Reading side chains in a minibinder for a DUF1398 family protein

The starting design is a 70-residue minibinder that lays two helices against a DUF1398 family protein from a Deltaproteobacteria bacterium. All structures and binding effects here are computed, and only experiments could confirm them.

Target sequence: MSPEVYAAIHDCAVESSLGKLHFGEVLRRLSAAGVESYHADYRDGHTRYYLPNGDTTAVLLGHEHPPIAEALDADALQEAIRGSQRGDVRYPEFIVRSCAAGCVGYVVWIAGRHVTYFGRRGEQHVERFPASL

Starting binder sequence: MLTRSDRRFLETAQRQLDYAERNGGDREVLALIKRAARSAKRRGRLTRAGARELARQIRRFLRRRARARR

On the binder's first helix, Phe9 and Thr12 rest on a target strand at Leu60, while Arg15, Gln16 and Tyr19 lie along the target helix bearing Tyr6, His10 and Val14. On the binder's second helix, Leu32 meets target Ser17 and Leu18. Binder Arg8 and Arg45 form salt bridges with target Asp44. Every swap is made in the binder, and each mutant is compared with the parent sequence, meaning the best design so far.

Gly25 sits in the loop between the binder's helices, with no steady target contact. If the binder carried Gly25→Asn, would its binding get stronger? Yes, it is predicted to get much stronger, and Asn25 joins the parent sequence. The asparagine makes no steady contact either, but binder Thr12 gains a hydrogen bond to target His46, and binder Gln16 leaves target Val14 to bond with target His10. A less flexible loop may seat the helices differently.

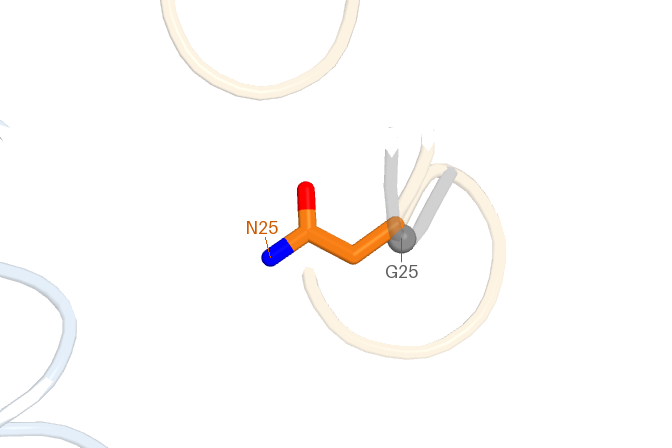
Gly25→Asn, with no target residue near enough to draw; close-ups show the old side chain in gray, the new in orange and target residues in blue. In every panel, a dashed line is a polar contact in that particular model; the description keeps to bonds found in a majority of the models.

Arg15, on the first helix, lies against target Tyr6. Would the Arg15→Val mutant outcompete the parent sequence? No, it is predicted to lose badly. Valine touches target Tyr6 and His10, but the binder shifts, breaking the links from its Arg8 to target Asp44 and its Thr12 to target His46. A short, branched side chain probably cannot lie along the aromatic ring as arginine does.

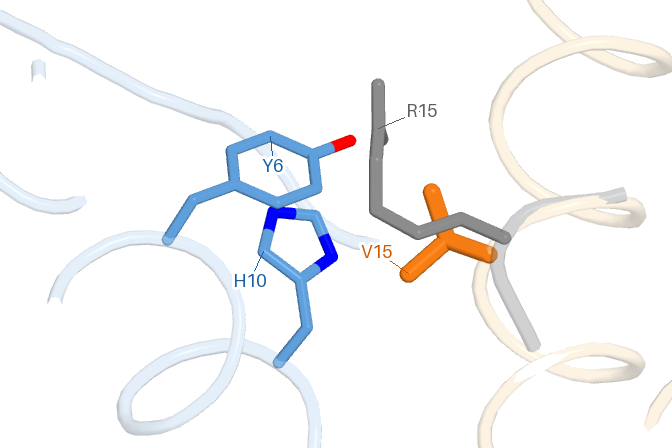
Arg15→Val beside target Tyr6 and His10.

Arg35, on the second helix, rests on target Gly62 and hydrogen-bonds to its backbone. Does the binder bind better with Arg35→Tyr? No, far worse by prediction, with no reliable placement on the target. A stiff ring is probably a poor substitute for a flexible hydrogen-bond donor against this loop.

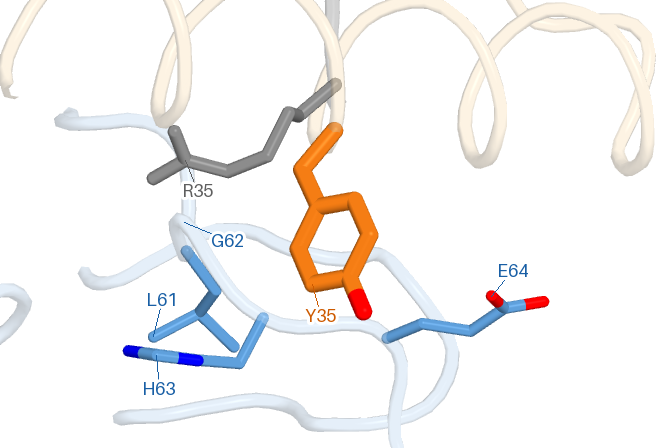
Arg35→Tyr with target Leu61, Gly62, His63 and Glu64.

Ala13, on the first helix, only grazes target Leu60. Would Ala13→Asn strengthen binding? No, the modelled binding weakens sharply, and no dependable bound arrangement emerges. Asparagine may be too large here, and it also favors helices less than alanine does.

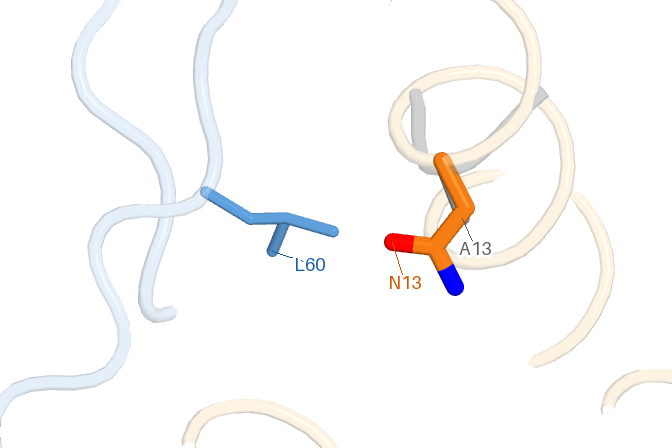
Ala13→Asn near target Leu60.

Lys34, on the second helix, has no lasting contact with the target. Would the Lys34→Leu mutant beat the parent sequence? No, it is expected to lose by a wide margin. Leucine also stays clear of the target, yet the binder moves, and its Thr12 and Gln16 lose their hydrogen bonds to target His46 and His10. The effect seems indirect, and the contacts do not reveal its cause.

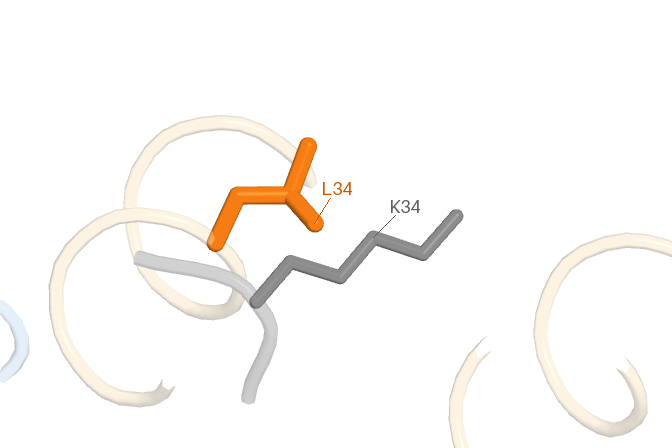
Lys34→Leu, with no target residue close enough to draw.

The binder's Arg43, on the second helix, hydrogen-bonds to the backbone of the target's own Arg43. Is binding better with Arg43→Ile? No, it is predicted to be worse. Isoleucine leans on target Asp44, the binder shifts, and binder Arg8 loses its salt bridge to that aspartate. A hydrocarbon side chain cannot donate the old hydrogen bond, which may help anchor this end.

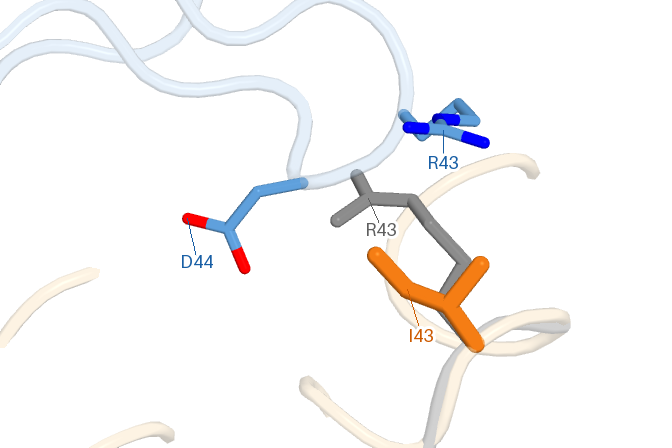
Binder Arg43→Ile with target Arg43 and Asp44.

Phe9, on the first helix, presses against target Leu60. If the binder carried Phe9→Gln, would it hold on more tightly? No, its predicted hold is much weaker. Glutamine still reaches the leucine, but the binder slips and loses its links to target Asp44 and His46. The phenyl ring likely fits this nonpolar spot in a way the amide cannot.

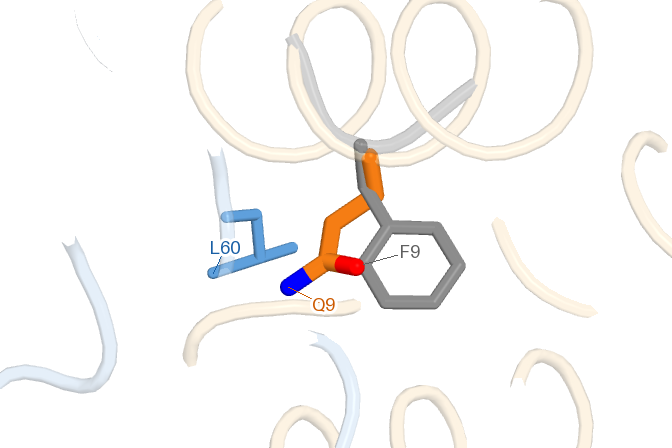
Phe9→Gln against target Leu60.

Gln16, on the first helix, touches target His10, Val59 and Leu60, hydrogen-bonding to the histidine and to the leucine's backbone. Would the Gln16→Arg mutant outcompete the parent sequence? No, it is computed to fall far behind. Arginine trades those contacts for packing on target Val14 as the binder shifts. Glutamine's shorter reach, with an amide that both donates and accepts hydrogen bonds, seems suited to bridging the target's helix and strand.

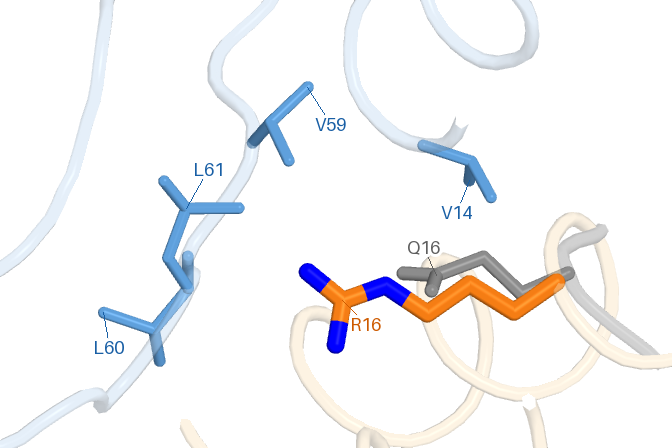
Gln16→Arg with target Val14, Val59, Leu60 and Leu61.

Ala13 brushes target Leu60, while Arg38, on the second helix, has no steady partner. Does the binder bind better with Ala13→Trp/Arg38→Phe? No, the prediction is worse. Trp13 still only brushes the leucine, and Phe38 settles on target Glu64. Binder Phe9 and Arg35 gain contacts, but binder Arg8 and Thr12 lose their polar links to target Asp44 and His46. The added packing apparently does not repay that loss, though the pair leaves each swap's share unclear.

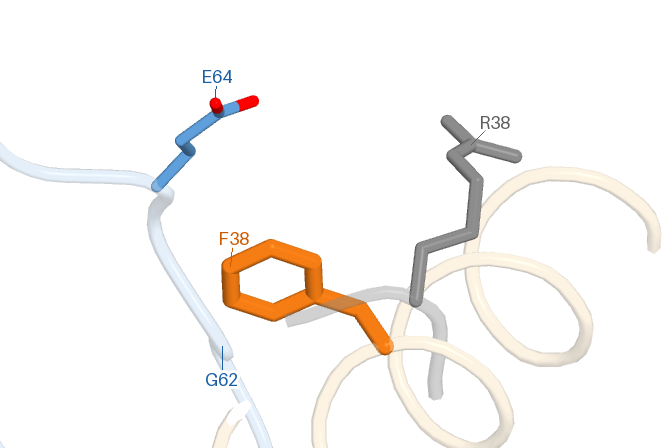
Arg38→Phe, from the double mutant, with target Gly62 and Glu64.

Phe9 rests on target Leu60, and Ser39, on the second helix, lightly touches target His63 and Glu64. Would Phe9→Trp/Ser39→Asn make binding stronger? No, it is expected to weaken greatly. Trp9 keeps the leucine contact and Asn39 meets the glutamate, but the binder shifts and loses polar links to target Asp44, His46 and His10. Either larger side chain could be displacing it.

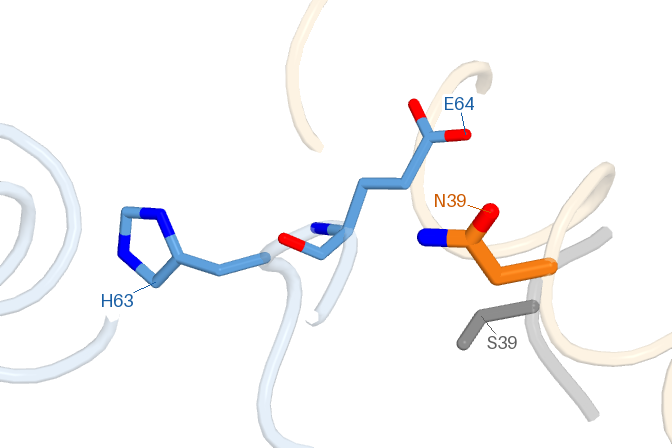
Ser39→Asn, from the double mutant, with target His63 and Glu64.

Ala13 sits at the edge of target Leu60, and Gln16 bonds to target His10 and the Leu60 backbone. Could the Ala13→Val/Gln16→Ile mutant outdo the parent sequence? No, it is predicted to lose heavily, with no trustworthy docking. Isoleucine cannot make glutamine's hydrogen bonds, and both new residues branch close to the backbone, which may strain the helix. Their effects cannot be separated.

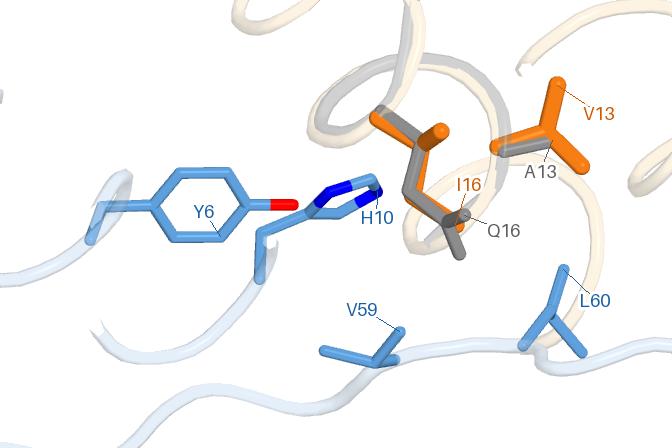
Ala13→Val/Gln16→Ile with target Tyr6, His10, Val59 and Leu60.

Val29, on the second helix, makes glancing contact with target His10. Does Val29→Gln improve binding? No, the computed binding is far worse. Gln29 does hydrogen-bond to the histidine, but binder Gln16 loses its own bond there, along with its packing on target Val59. The glutamines appear to compete, so the new bond displaces a more useful one.

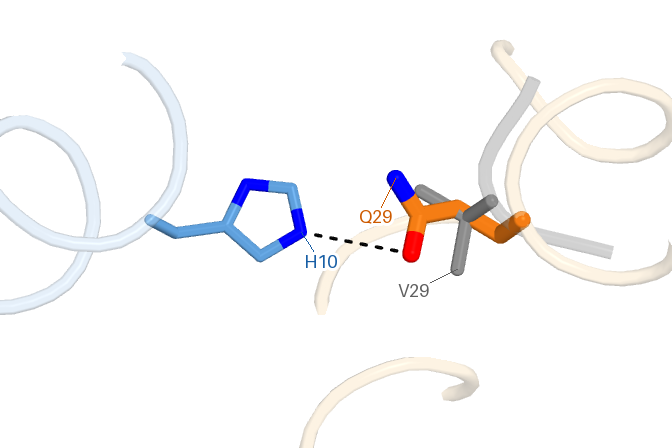
Val29→Gln beside target His10.

Ala13 offers target Leu60 only the slight touch of a methyl group. If the binder carried Ala13→Met, would binding strengthen? No, it is predicted to weaken a great deal. Methionine scarcely touches the leucine either, and the binder moves off its contacts with target Asp44 and His46. Since a nonpolar, helix-friendly residue also loses here, size is the likelier problem.

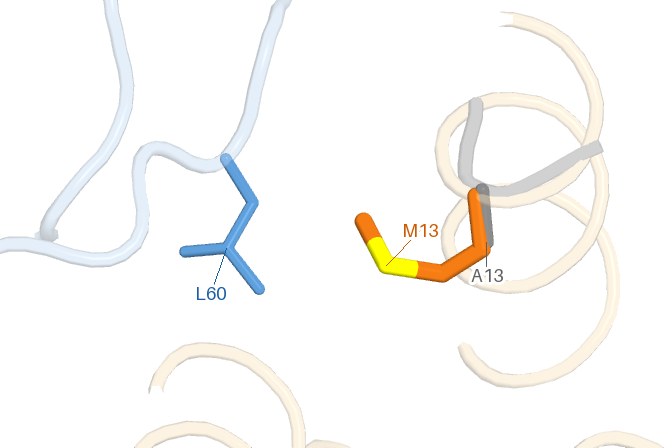
Ala13→Met near target Leu60.

The same alanine, skimming target Leu60, can also take tryptophan with Arg38 left in place. Would the Ala13→Trp mutant outcompete the parent sequence? No, it is expected to lose badly, and it finds no convincing position on the target. This again suggests little room for bulk, and hints that Phe38 softened the damage in the earlier pair.

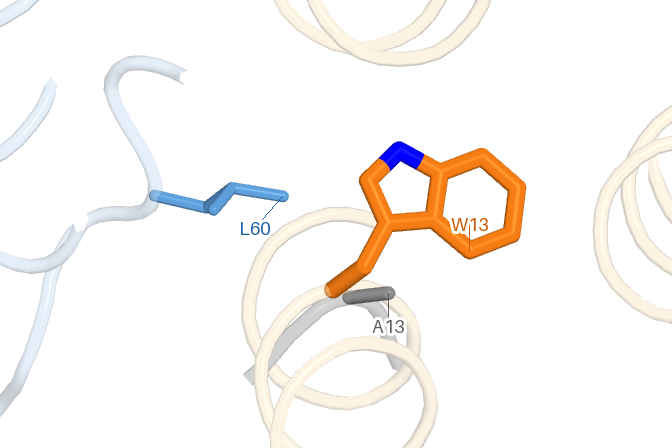
Ala13→Trp near target Leu60.

On the first helix, Glu11 has no steady target contact, while Tyr19 lies on target Tyr6, Ala7 and His10 and hydrogen-bonds to target Asp11. Does the binder bind better with Glu11→Arg/Tyr19→Glu? Yes, it is predicted to bind better, and both swaps enter the parent sequence. Arg11 stays off the target. Glu19 keeps the packing, although it brings a like charge near target Asp11. That aspartate now bonds to binder Asn23, and binder Glu28 and Leu32 gain contacts with target Leu18 and Ser17, respectively. A slimmer residue at 19 may let the binder settle closer, but neither swap can be credited alone.

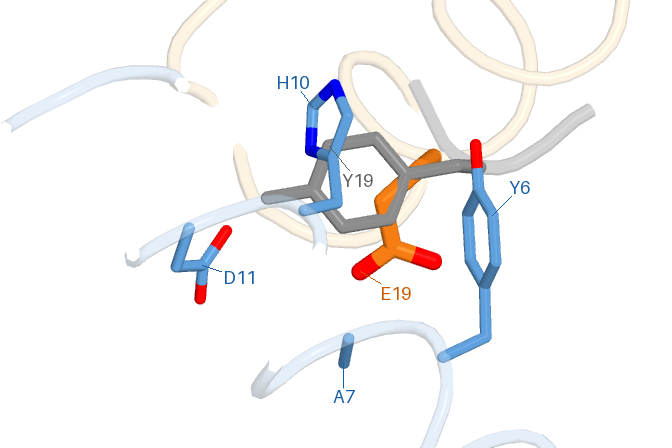
Tyr19→Glu, from the double mutant, with target Tyr6, Ala7, His10 and Asp11.

Thr12, on the first helix, nestles against target His46, Val59 and Leu60 and hydrogen-bonds to the histidine. Would binding get stronger with Thr12→Met? No, the modelled binding gets much weaker, and the binder has no reliable placement. Methionine lacks the hydroxyl and is probably too long for this niche.

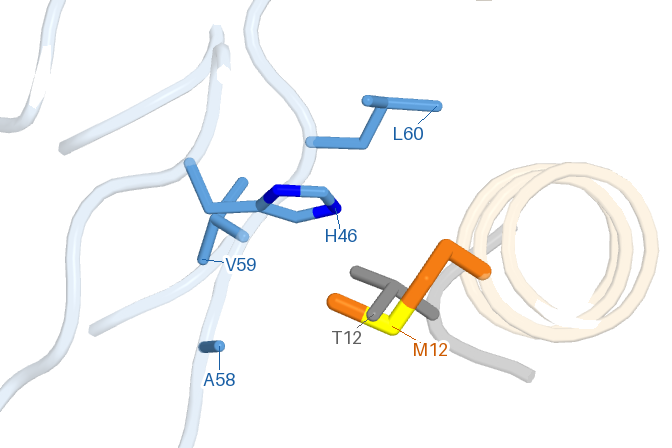
Thr12→Met with target His46, Ala58, Val59 and Leu60.

Lys34 still makes no steady target contact in the parent sequence, which now carries Arg11 and Glu19. Would the Lys34→Leu mutant come out ahead here? Yes, this time it is predicted to win, and Leu34 is kept. The leucine remains off the target, but binder Thr12 adds packing on target Ala58, binder Glu19 bonds to the backbone of target Ala7, and binder Arg22 reaches target Pro3. Binder Arg15 loses a hydrogen bond to target Thr57, and binder Gln16 its packing on target His10. The contacts do not explain the reversal, but the swap's effect evidently depends on the rest of the sequence.

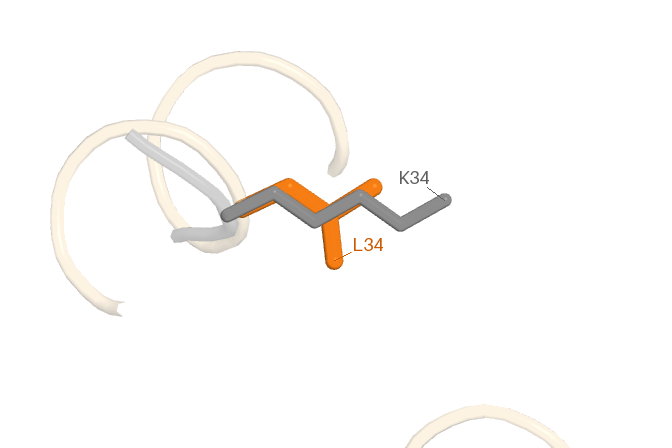
Lys34→Leu alone, with no target residue within drawing range.

Glu19 now rests on target Tyr6 and His10 and bonds to the backbone of target Ala7. Is binding better with Glu19→Arg? No, it is computed to be far worse, with no dependable bound arrangement. A positive charge might seem to suit nearby target Asp11, but arginine may fit poorly where tyrosine and glutamate both pack, or be repelled by the binder's own Arg15 and Arg22.

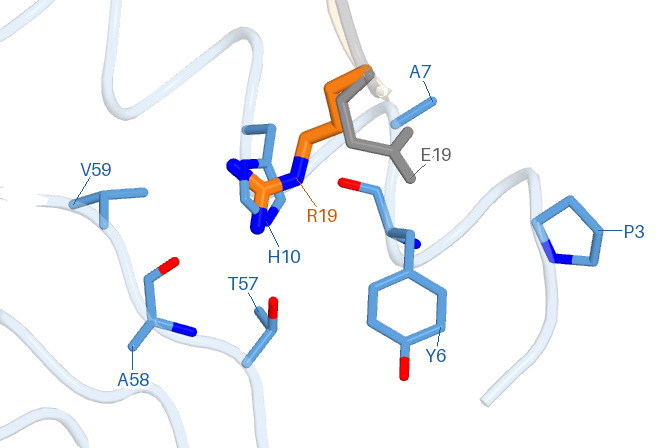
Glu19→Arg with target Pro3, Tyr6, Ala7, His10, Thr57, Ala58 and Val59.

Arg15 now lies across both Tyr6 and His10 of the target. If the binder carried Arg15→Trp, would its binding get stronger? No, it is predicted to weaken sharply. Tryptophan keeps the tyrosine contact but loses the histidine. With valine also losing here, the site seems to prefer a long, flexible, charged side chain to a hydrophobic one.

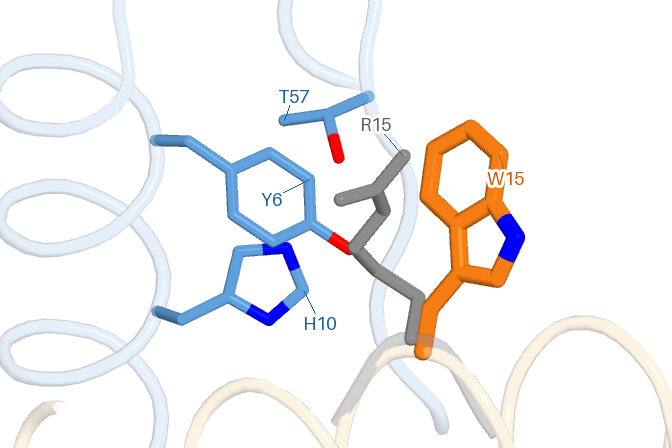
Arg15→Trp with target Tyr6, His10 and Thr57.

The best design overall carries Glu11→Arg/Tyr19→Glu/Gly25→Asn/Lys34→Leu. Its interface is modelled with confidence, and it is predicted to bind far better than the starting design.

Final binder sequence: MLTRSDRRFLRTAQRQLDEAERNGNDREVLALILRAARSAKRRGRLTRAGARELARQIRRFLRRRARARR

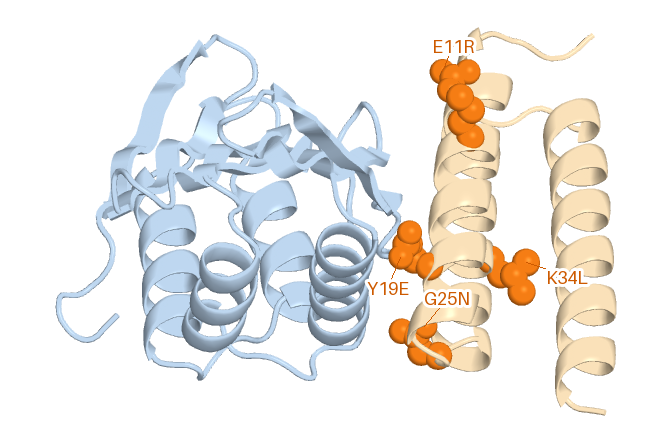
The whole final complex, with the target in pale blue, the binder in pale orange and side chains that differ from the start as orange spheres.

For this target, the predictions favor a binder whose first helix fits closely along the target's Val59 and Leu60. That means phenylalanine at binder position 9, a small hydroxyl-bearing threonine at 12 to bond with target His46, a compact alanine at 13, and glutamine at 16 to bond with the target's Leu60 backbone. Against target Tyr6 and His10, they favor arginine at binder position 15 and glutamate at 19, the latter tested only alongside binder Arg11. Around the edges, the favored design keeps its Leu32 on target Val14, Ser17 and Leu18, its Arg35 and Arg43 against target loops, and its Arg8 and Arg45 paired with target Asp44.

The predictions argue against bulk at binder positions 12 and 13, hydrophobic replacements for the arginines at 15, 35 and 43, arginine at 16 or 19, and a glutamine at 29 that competes for target His10. Many losing mutants gain contacts while giving up the links to target Asp44 and His46, so those look worth protecting. Binder positions away from the target matter too: the predictions favor asparagine at 25, and leucine at 34 only once Arg11 and Glu19 are in place.